User: The target is a lysine-specific metallo-endopeptidase domain-containing protein from Bacteriovoracales, possibly just one domain of it: MKYLVLLMLTLNANAAIFVSNTCSEDQKEMLIKDTQKSRADMKSIIKDLRQYKKQNPYMNNNIEKKINKAIVVMKCSLARTYWTKHKCVEPYGGAIAYTYAVIGKTVYITPSYWDYDIEGRQGIVLHELTHKCGTGDADYFWTHKPKDTNGTPWSDIADTYRYWQQNGTCIPELDC

The starting nanobody, numbered sequentially along its chain, is: EVQLVESGGGLVQAGGSLRLSCVASGITSNLDFAAWYRQPPGNERDWVATILDGDTFYADSVKGRFTVSRDNAKNTLYLQMNSLEPEDTATYYCWDDEREIWGQGTLVTVSS

The two are predicted to dock like this:
């Protein structure tokens, strides 16, 4: 049993994904898989965004600026998965998962996180990661597609990236 | 088979510099998405620096002293470490994100 605990700590480090012992072994395995999938999805979104620019060399400057910002947000969010720690915690104000803004390395996972399937969990974590990378909550895209909202570009709205992760990358002015 | 091999570790006095190399052998990614970690004696492996498709990111403890870079022609990731402190003593590991593999590590010892 003691060797199994040490192996699981090293196993978590083997994927460059850090999960606290406040999480159960099953929760650690799920968080590792969630993070691996999130990295793959962010790389795919970056690839899609670059393809949009390549295929549309004369696109509107305002649209191109938003695509460039989205690439920055995705690269920043992807980078943060390499040092982010995951800690399983008690309920906090109805939150499913949360981070402290720019200064913390930790994503706090509440019990409500486990009520979601892997796709739902991925969207929550990605949404929260983008907040450290220059997004806010001007809108949520559960019932409508991504758009500029109240003067906030869709590239600055965290839920744009959750939407893309779950539904595929689309540019509001082009093909959403 | 894909392997990552770190080199350039050694003993250095505080205030000194070292450059670590991480060479990818075999058919592998070009290290566009790669990172350096370190494991101090008796401690957990901790993040140092990341390169993501030309962008670089650093732990607060190494900002301004360490620089991560890549040489595409040599398929090599570098970590330039300046103004070394005894607290930088660790085994340094390279991580390739695309293949999800670690190197075997290179030991850096910084004497006071």
């Amino acid at each position: 049993m003691k060797y199994l605990v040490l192996l699981m700590l090293t196993l978590n480090a083997n994927a460059a994904i850090f999960v606290s012992n406040t999480c159960s072994e099953d929760q650690k395995e799920m968080l590792i898989k969630d993070t691996q999938k999130s990295r793959a999805d962010m790389k795919s979104i970056i690839k899609d965004l670059r393809q949009y620019k390549k295929q549309n060399p004369y696109m509107n400057n305002n649209i191109e600026k938003k695509i460039n910002k989205a690439i920055v947000v995705m690269k920043c969010s992807l980078a943060r998965t390499y040092w982010t720690k995951h800690k399983c915690v008690e309920p906090y104000g109805g939150a499913i998962a949360y981070t402290y803004a720019v200064i913390g390395k930790t994503v706090y996972i509440t019990p409500s996180y486990w009520d979601y399937d892997i796709e739902g969990r991925q969207g929550i974590v990605l949404h929260e990661l983008t907040h450290k990378c220059g997004t806010g909550d001007a809108d949520y895209f559960w019932t409508h597609k991504p758009k500029d909202t109240n003067g906030t570009p869709w590239s600055d709205i965290a839920d744009t990236y959750r939407y893309w992760q779950q539904n595929g990358t689309c540019i509001p002015e082009l093909d959403c | 088979e894909v392997q990552l091999v770190e080199s350039g570790g050694g003993l250095v006095q505080a205030g000194g510099s070292l450059r670590l190399s991480c060479v990818a052998s075999g058919i592998t990614s070009n290290l566009d998405f790669a990172a350096w970690y370190r494991q101090p004696p008796g401690n957990e492996r901790d993040w140092v620096a990341t390169i993501l498709d030309g962008d670089t990111f650093y732990a607060d403890s190494v900002k301004g002293r360490f620089t991560v870079s890549r040489d595409n022609a040599k398929n090599t990731l570098y970590l330039q470490m300046n103004s070394l402190e005894p607290e930088d003593t660790a085994t340094y590991y390279c991580w390739d994100d695309e293949r999800e593999i670690w190197g075997q590590g290179t030991l850096v010892t910084v004497s006071s």

Reply: All structures and binding effects discussed here come from a model's computed assessment of the interface, not from measurement.

User: The first round is D97->T in the binder's CDR3. D97 forms a salt bridge with target K43, and both hydrogen-bonds to and rests against target Y82. What happens?

Reply: Predicted binding is greatly reduced, and the starting design remains the parent sequence. The model cannot place this variant reliably, so its contacts are unknown. Threonine is neutral and branched near the backbone, and probably cannot take over the carboxylate's polar pairings.

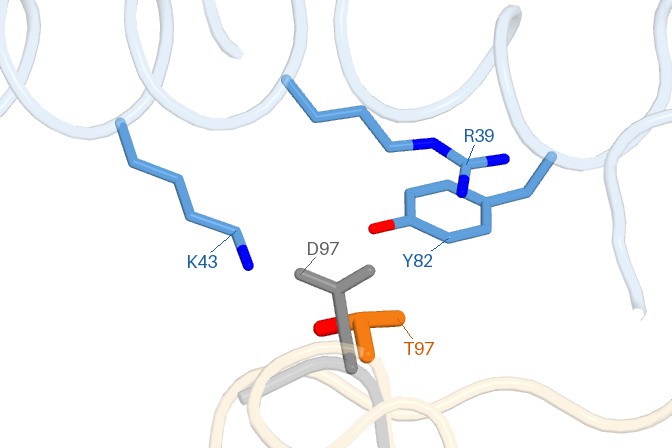
D97->T is shown near target R39, K43 and Y82, with the old side chain gray, the new one orange and target residues blue. Only one of the repeated predictions is pictured each time, with dashes for its possible hydrogen bonds; the text goes by what most predictions agree on, which may be fewer bonds.

User: What about E100->Q in CDR3, where the glutamate hydrogen-bonds to target Q36?

Reply: Predicted affinity is higher, and this becomes the parent sequence. Q100 keeps the bond to Q36, while binder E98 gains a salt bridge with target K43. A neutral partner needs no countercharge, so an amide may do the same job while easing repulsion within this acidic loop.

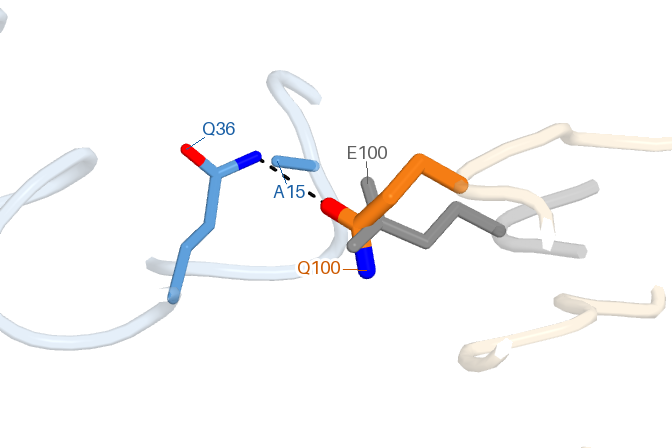
E100->Q is shown with target A15 and Q36.

User: Binder L52, in CDR2, lies against target L78, A79 and Y82. How does L52->F fare?

Reply: It is far inferior by the score and is discarded. F52 touches target I46, K75 and L78 but leaves A79 and Y82. Binder F33 and W95 now meet Y82, T50 loses it, and two salt bridges disappear: binder D97 to target R39, present in the parent sequence, and E98 to K43. The ring seems to fit poorly and shift the surrounding interface.

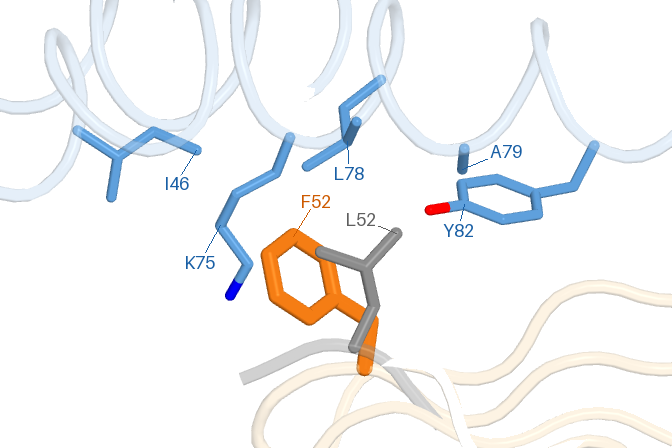
L52->F is shown among target I46, K75, L78, A79 and Y82.

User: And W95->Q? This CDR3 tryptophan covers target A15 and A16.

Reply: Predicted affinity is much lower, so tryptophan stays. Q95 reaches only A16, and a new contact between binder L52 and target K75 does not compensate. Alanines offer small nonpolar surfaces, which a broad indole probably buries better than a narrow, polar side chain.

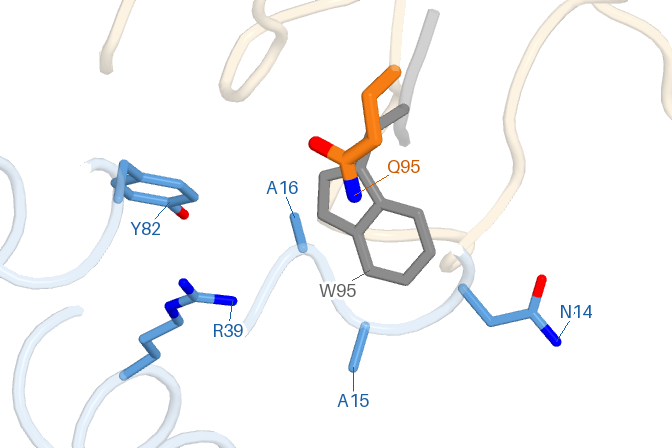
W95->Q is shown with target N14, A15, A16, R39 and Y82.

User: In CDR2, D53 forms salt bridges with target R50 and K75, and also meets K75 through close packing and a backbone hydrogen bond. What does D53->Q do?

Reply: Predicted binding is improved, and Q53 joins Q100 in the parent sequence. The glutamine makes just a hydrogen bond to R50, so the contacts alone do not explain the gain. Possibly the salt bridges do little to repay the cost of stripping water from the aspartate.

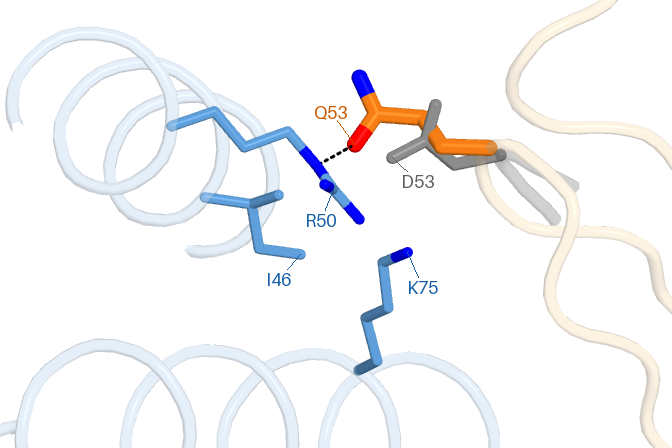
D53->Q is shown beside target I46, R50 and K75.

User: Binder F33, in CDR1, sits against target K43 and L78. What follows from F33->M?

Reply: The variant is inferior by the score, and F33 is retained. Methionine touches the same two residues, and binder Q53 gains a backbone hydrogen bond to target K75. However, binder T50 and L52 both lose target Y82, and the E98 salt bridge to K43 breaks. The rigid ring may support neighbouring contacts better than a flexible chain does.

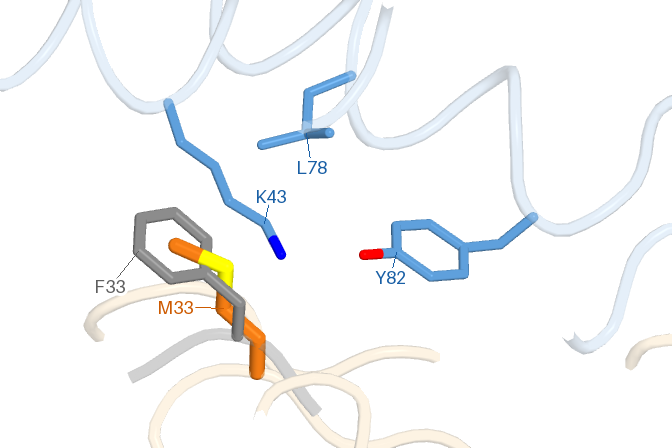
F33->M is shown with target K43, L78 and Y82.

User: Binder D97 now pairs with both target R39 and K43, alongside its hydrogen bond and packing with Y82. How about D97->E?

Reply: Predicted affinity is lower, leaving the parent sequence as it is. E97 preserves all those interactions and adds packing against K43, while binder Q53 gains a backbone hydrogen bond to target K75. Nothing in these contacts accounts for the decline, though the extra methylene may bring strain or unwanted flexibility.

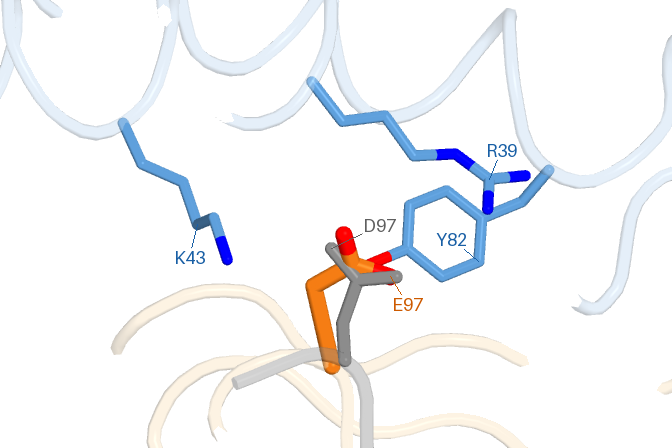
D97->E is shown with target R39, K43 and Y82.

User: What if L52->R replaces the binder leucine that nestles against target L78, A79 and Y82?

Reply: Predicted binding is sharply reduced, and the replacement is dropped. No trustworthy arrangement of the complex emerges. Arginine would put a long, positively charged side chain on a largely nonpolar patch near target K75, which is likely a mismatch in both shape and charge.

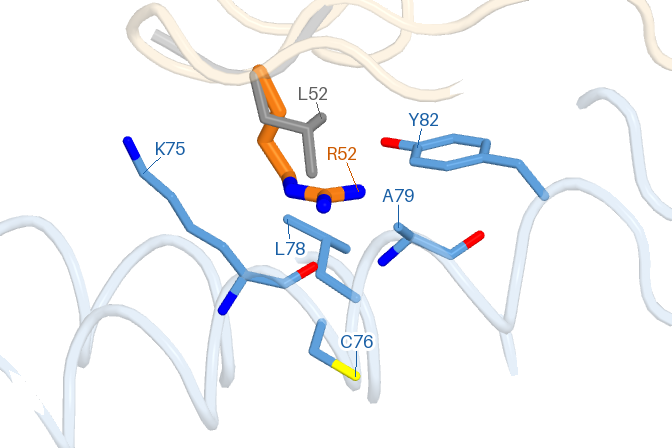
L52->R is overlaid on the earlier design's pose, with target K75, C76, L78, A79 and Y82.

User: D55 in CDR2 leans on target K75 and forms a salt bridge with it. What is the result of D55->Y?

Reply: Predicted affinity is lower, so D55 remains. Tyrosine still lies against K75, but the salt bridge is gone. This suggests that the charge pairing contributes something here that a ring alongside the lysine cannot supply.

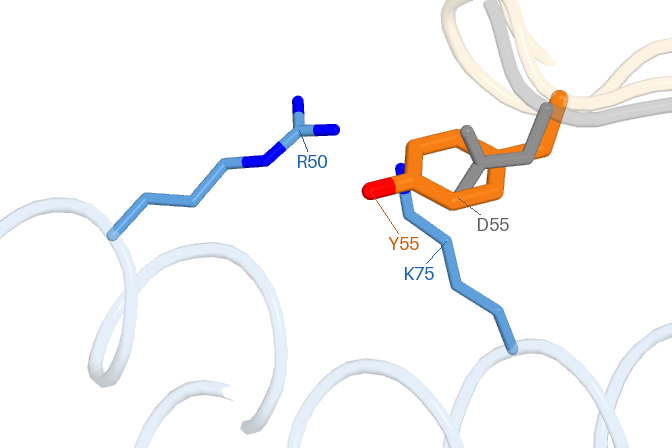
D55->Y is shown near target R50 and K75.

User: And E98->V, at the CDR3 glutamate that forms a salt bridge with target K43?

Reply: This is inferior by the score and is not carried forward. Valine only grazes K43, although a salt bridge appears between framework E44 and target K85. A short hydrophobic side chain probably suits this spot beside a lysine less well than a long polar one.

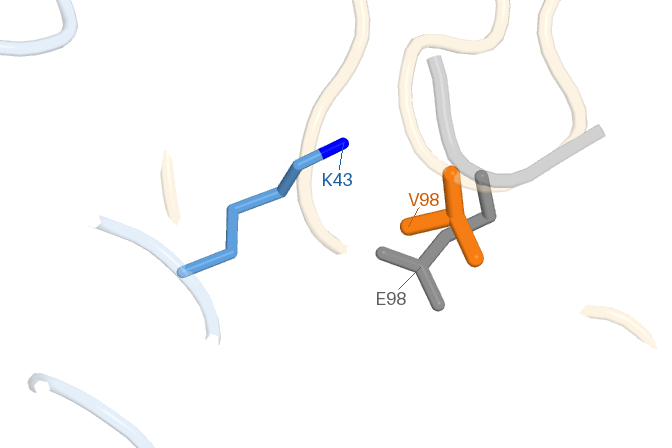
E98->V is shown with target K43.

User: How does D97->Y do, given the binder aspartate's salt bridges to target R39 and K43 and its hydrogen bond and packing with Y82?

Reply: Predicted binding is heavily reduced, and aspartate is kept. The model finds no dependable placement for the nanobody. Tyrosine can hydrogen-bond, but it is uncharged and much larger, so it likely neither satisfies the two basic residues nor fits between them and Y82.

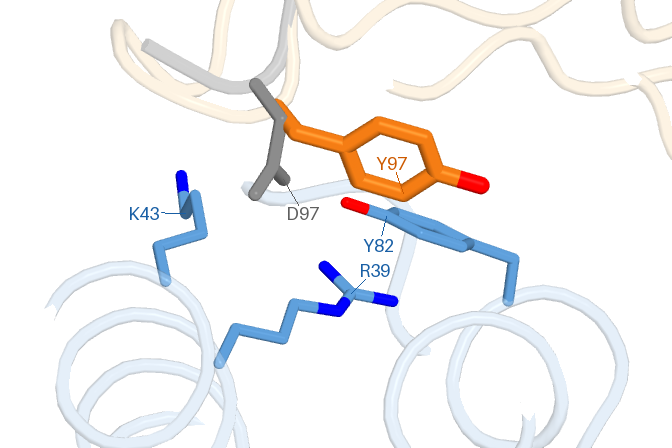
D97->Y is superimposed on the earlier design's pose, with target R39, K43 and Y82.

User: Binder Q53 hydrogen-bonds to target R50. What does Q53->Y give?

Reply: It gives lower predicted affinity, so the parent sequence keeps glutamine. Y53 spreads over target I46, K47 and R50 without the hydrogen bond. Binder F33 also reaches K47, and E98 forms a salt bridge with it. The added contacts do not explain the loss, but a flexible, neutral amide may suit this basic surface better than either a ring or the original acid.

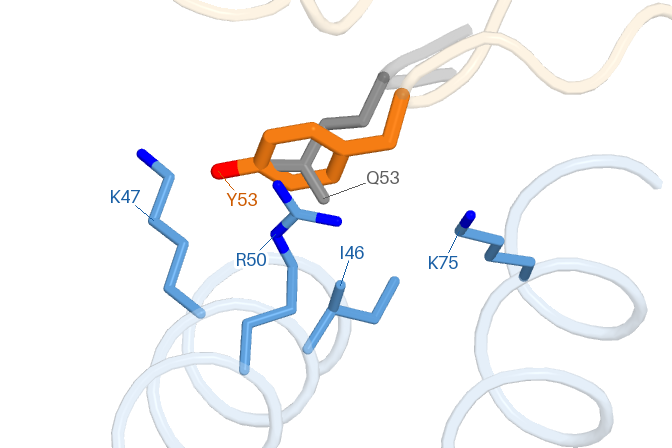
Q53->Y is shown with target I46, K47, R50 and K75.

User: What about L52->I, where the binder leucine contacts target L78, A79 and Y82?

Reply: The variant is superior by the score and becomes the parent sequence, now carrying I52, Q53 and Q100. Isoleucine holds all three contacts and adds target K75. Its different branching probably fits the helix surface more closely at the same volume. Binder E98 loses its salt bridge to K43, so that pairing appears dispensable in this setting.

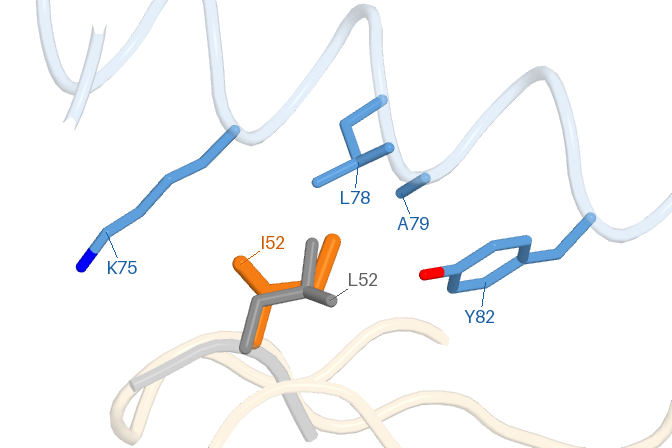
L52->I is shown against target K75, L78, A79 and Y82.

User: With binder I52 touching target K75, L78, A79 and Y82, how does I52->F compare?

Reply: Predicted affinity is far lower, and isoleucine stays. As before, phenylalanine reaches I46, K75 and L78 while giving up A79 and Y82. Binder F33 and W95 gain contact with target Y82, W47 and T50 lose it, and D97 loses its salt bridge to R39. The repeated pattern suggests that a ring here disturbs packing well beyond its own site.

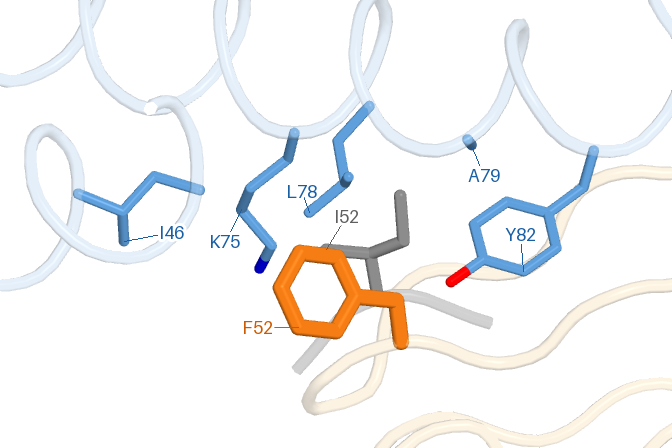
I52->F is shown among target I46, K75, L78, A79 and Y82.

User: Binder D97 now forms salt bridges with target R39 and K43, a backbone hydrogen bond to K43 and a hydrogen bond to Y82, and presses against both K43 and Y82. What happens with D97->W?

Reply: Predicted binding is severely reduced, so the parent sequence stands. The modelled complex is too uncertain to read contacts from. Tryptophan removes the charge and adds considerable bulk. Taken with threonine, tyrosine and glutamate, it suggests that this site needs both a negative charge and a short side chain.

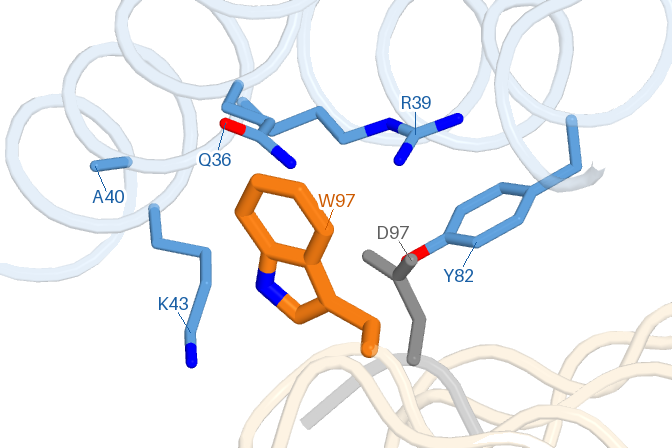
D97->W is shown with target Q36, R39, A40, K43 and Y82.

User: And I52->Y, replacing the binder isoleucine that rests on target K75, L78, A79 and Y82?

Reply: It is markedly inferior by the score and is set aside. Like phenylalanine, Y52 touches I46, K75 and L78 but misses A79 and Y82. Binder F33 gains target Y82, while T50 loses Y82, Y37 loses A16, and D97 loses its salt bridge to R39. The hydroxyl apparently does nothing to relieve the ring's poor fit.

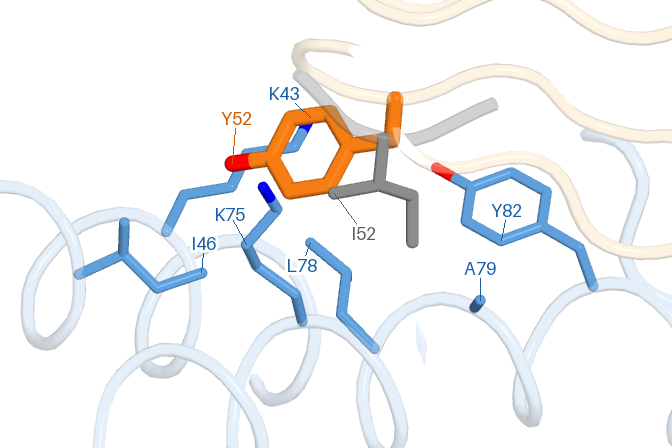
I52->Y is shown with target K43, I46, K75, L78, A79 and Y82.

User: Which design is best overall?

Reply: The one combining E100->Q, D53->Q and L52->I has a confidently modelled interface and much higher predicted affinity than the start. Its sequence is: EVQLVESGGGLVQAGGSLRLSCVASGITSNLDFAAWYRQPPGNERDWVATIIQGDTFYADSVKGRFTVSRDNAKNTLYLQMNSLEPEDTATYYCWDDERQIWGQGTLVTVSS

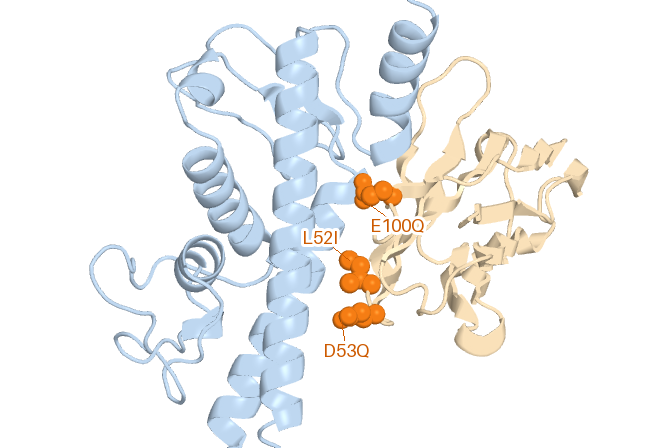
The whole final complex is shown with the target pale blue, the binder pale orange and the side chains that differ from the start as orange spheres.

User: What does this target want from a binder?

Reply: The predictions favor a short acid at binder position 97, engaging target R39, K43 and Y82, and a compact aliphatic residue at 52, preferably isoleucine, against target K75, L78, A79 and Y82. They also favor tryptophan at 95 over target A15 and A16, and phenylalanine at 33 against K43 and L78. Binder Y37, W47, T50, F57 and W102 add modelled contacts, but their preferences are untested.

Among the polar positions, the predictions prefer acids at binder 55 and 98, near target K75 and K43, but glutamines at 53 and 100, facing R50 and Q36. They argue against rings or arginine at 52, a neutral or longer residue at 97, and giving up the aromatics at 33 and 95. More contacts or salt bridges alone do not ensure better predicted binding.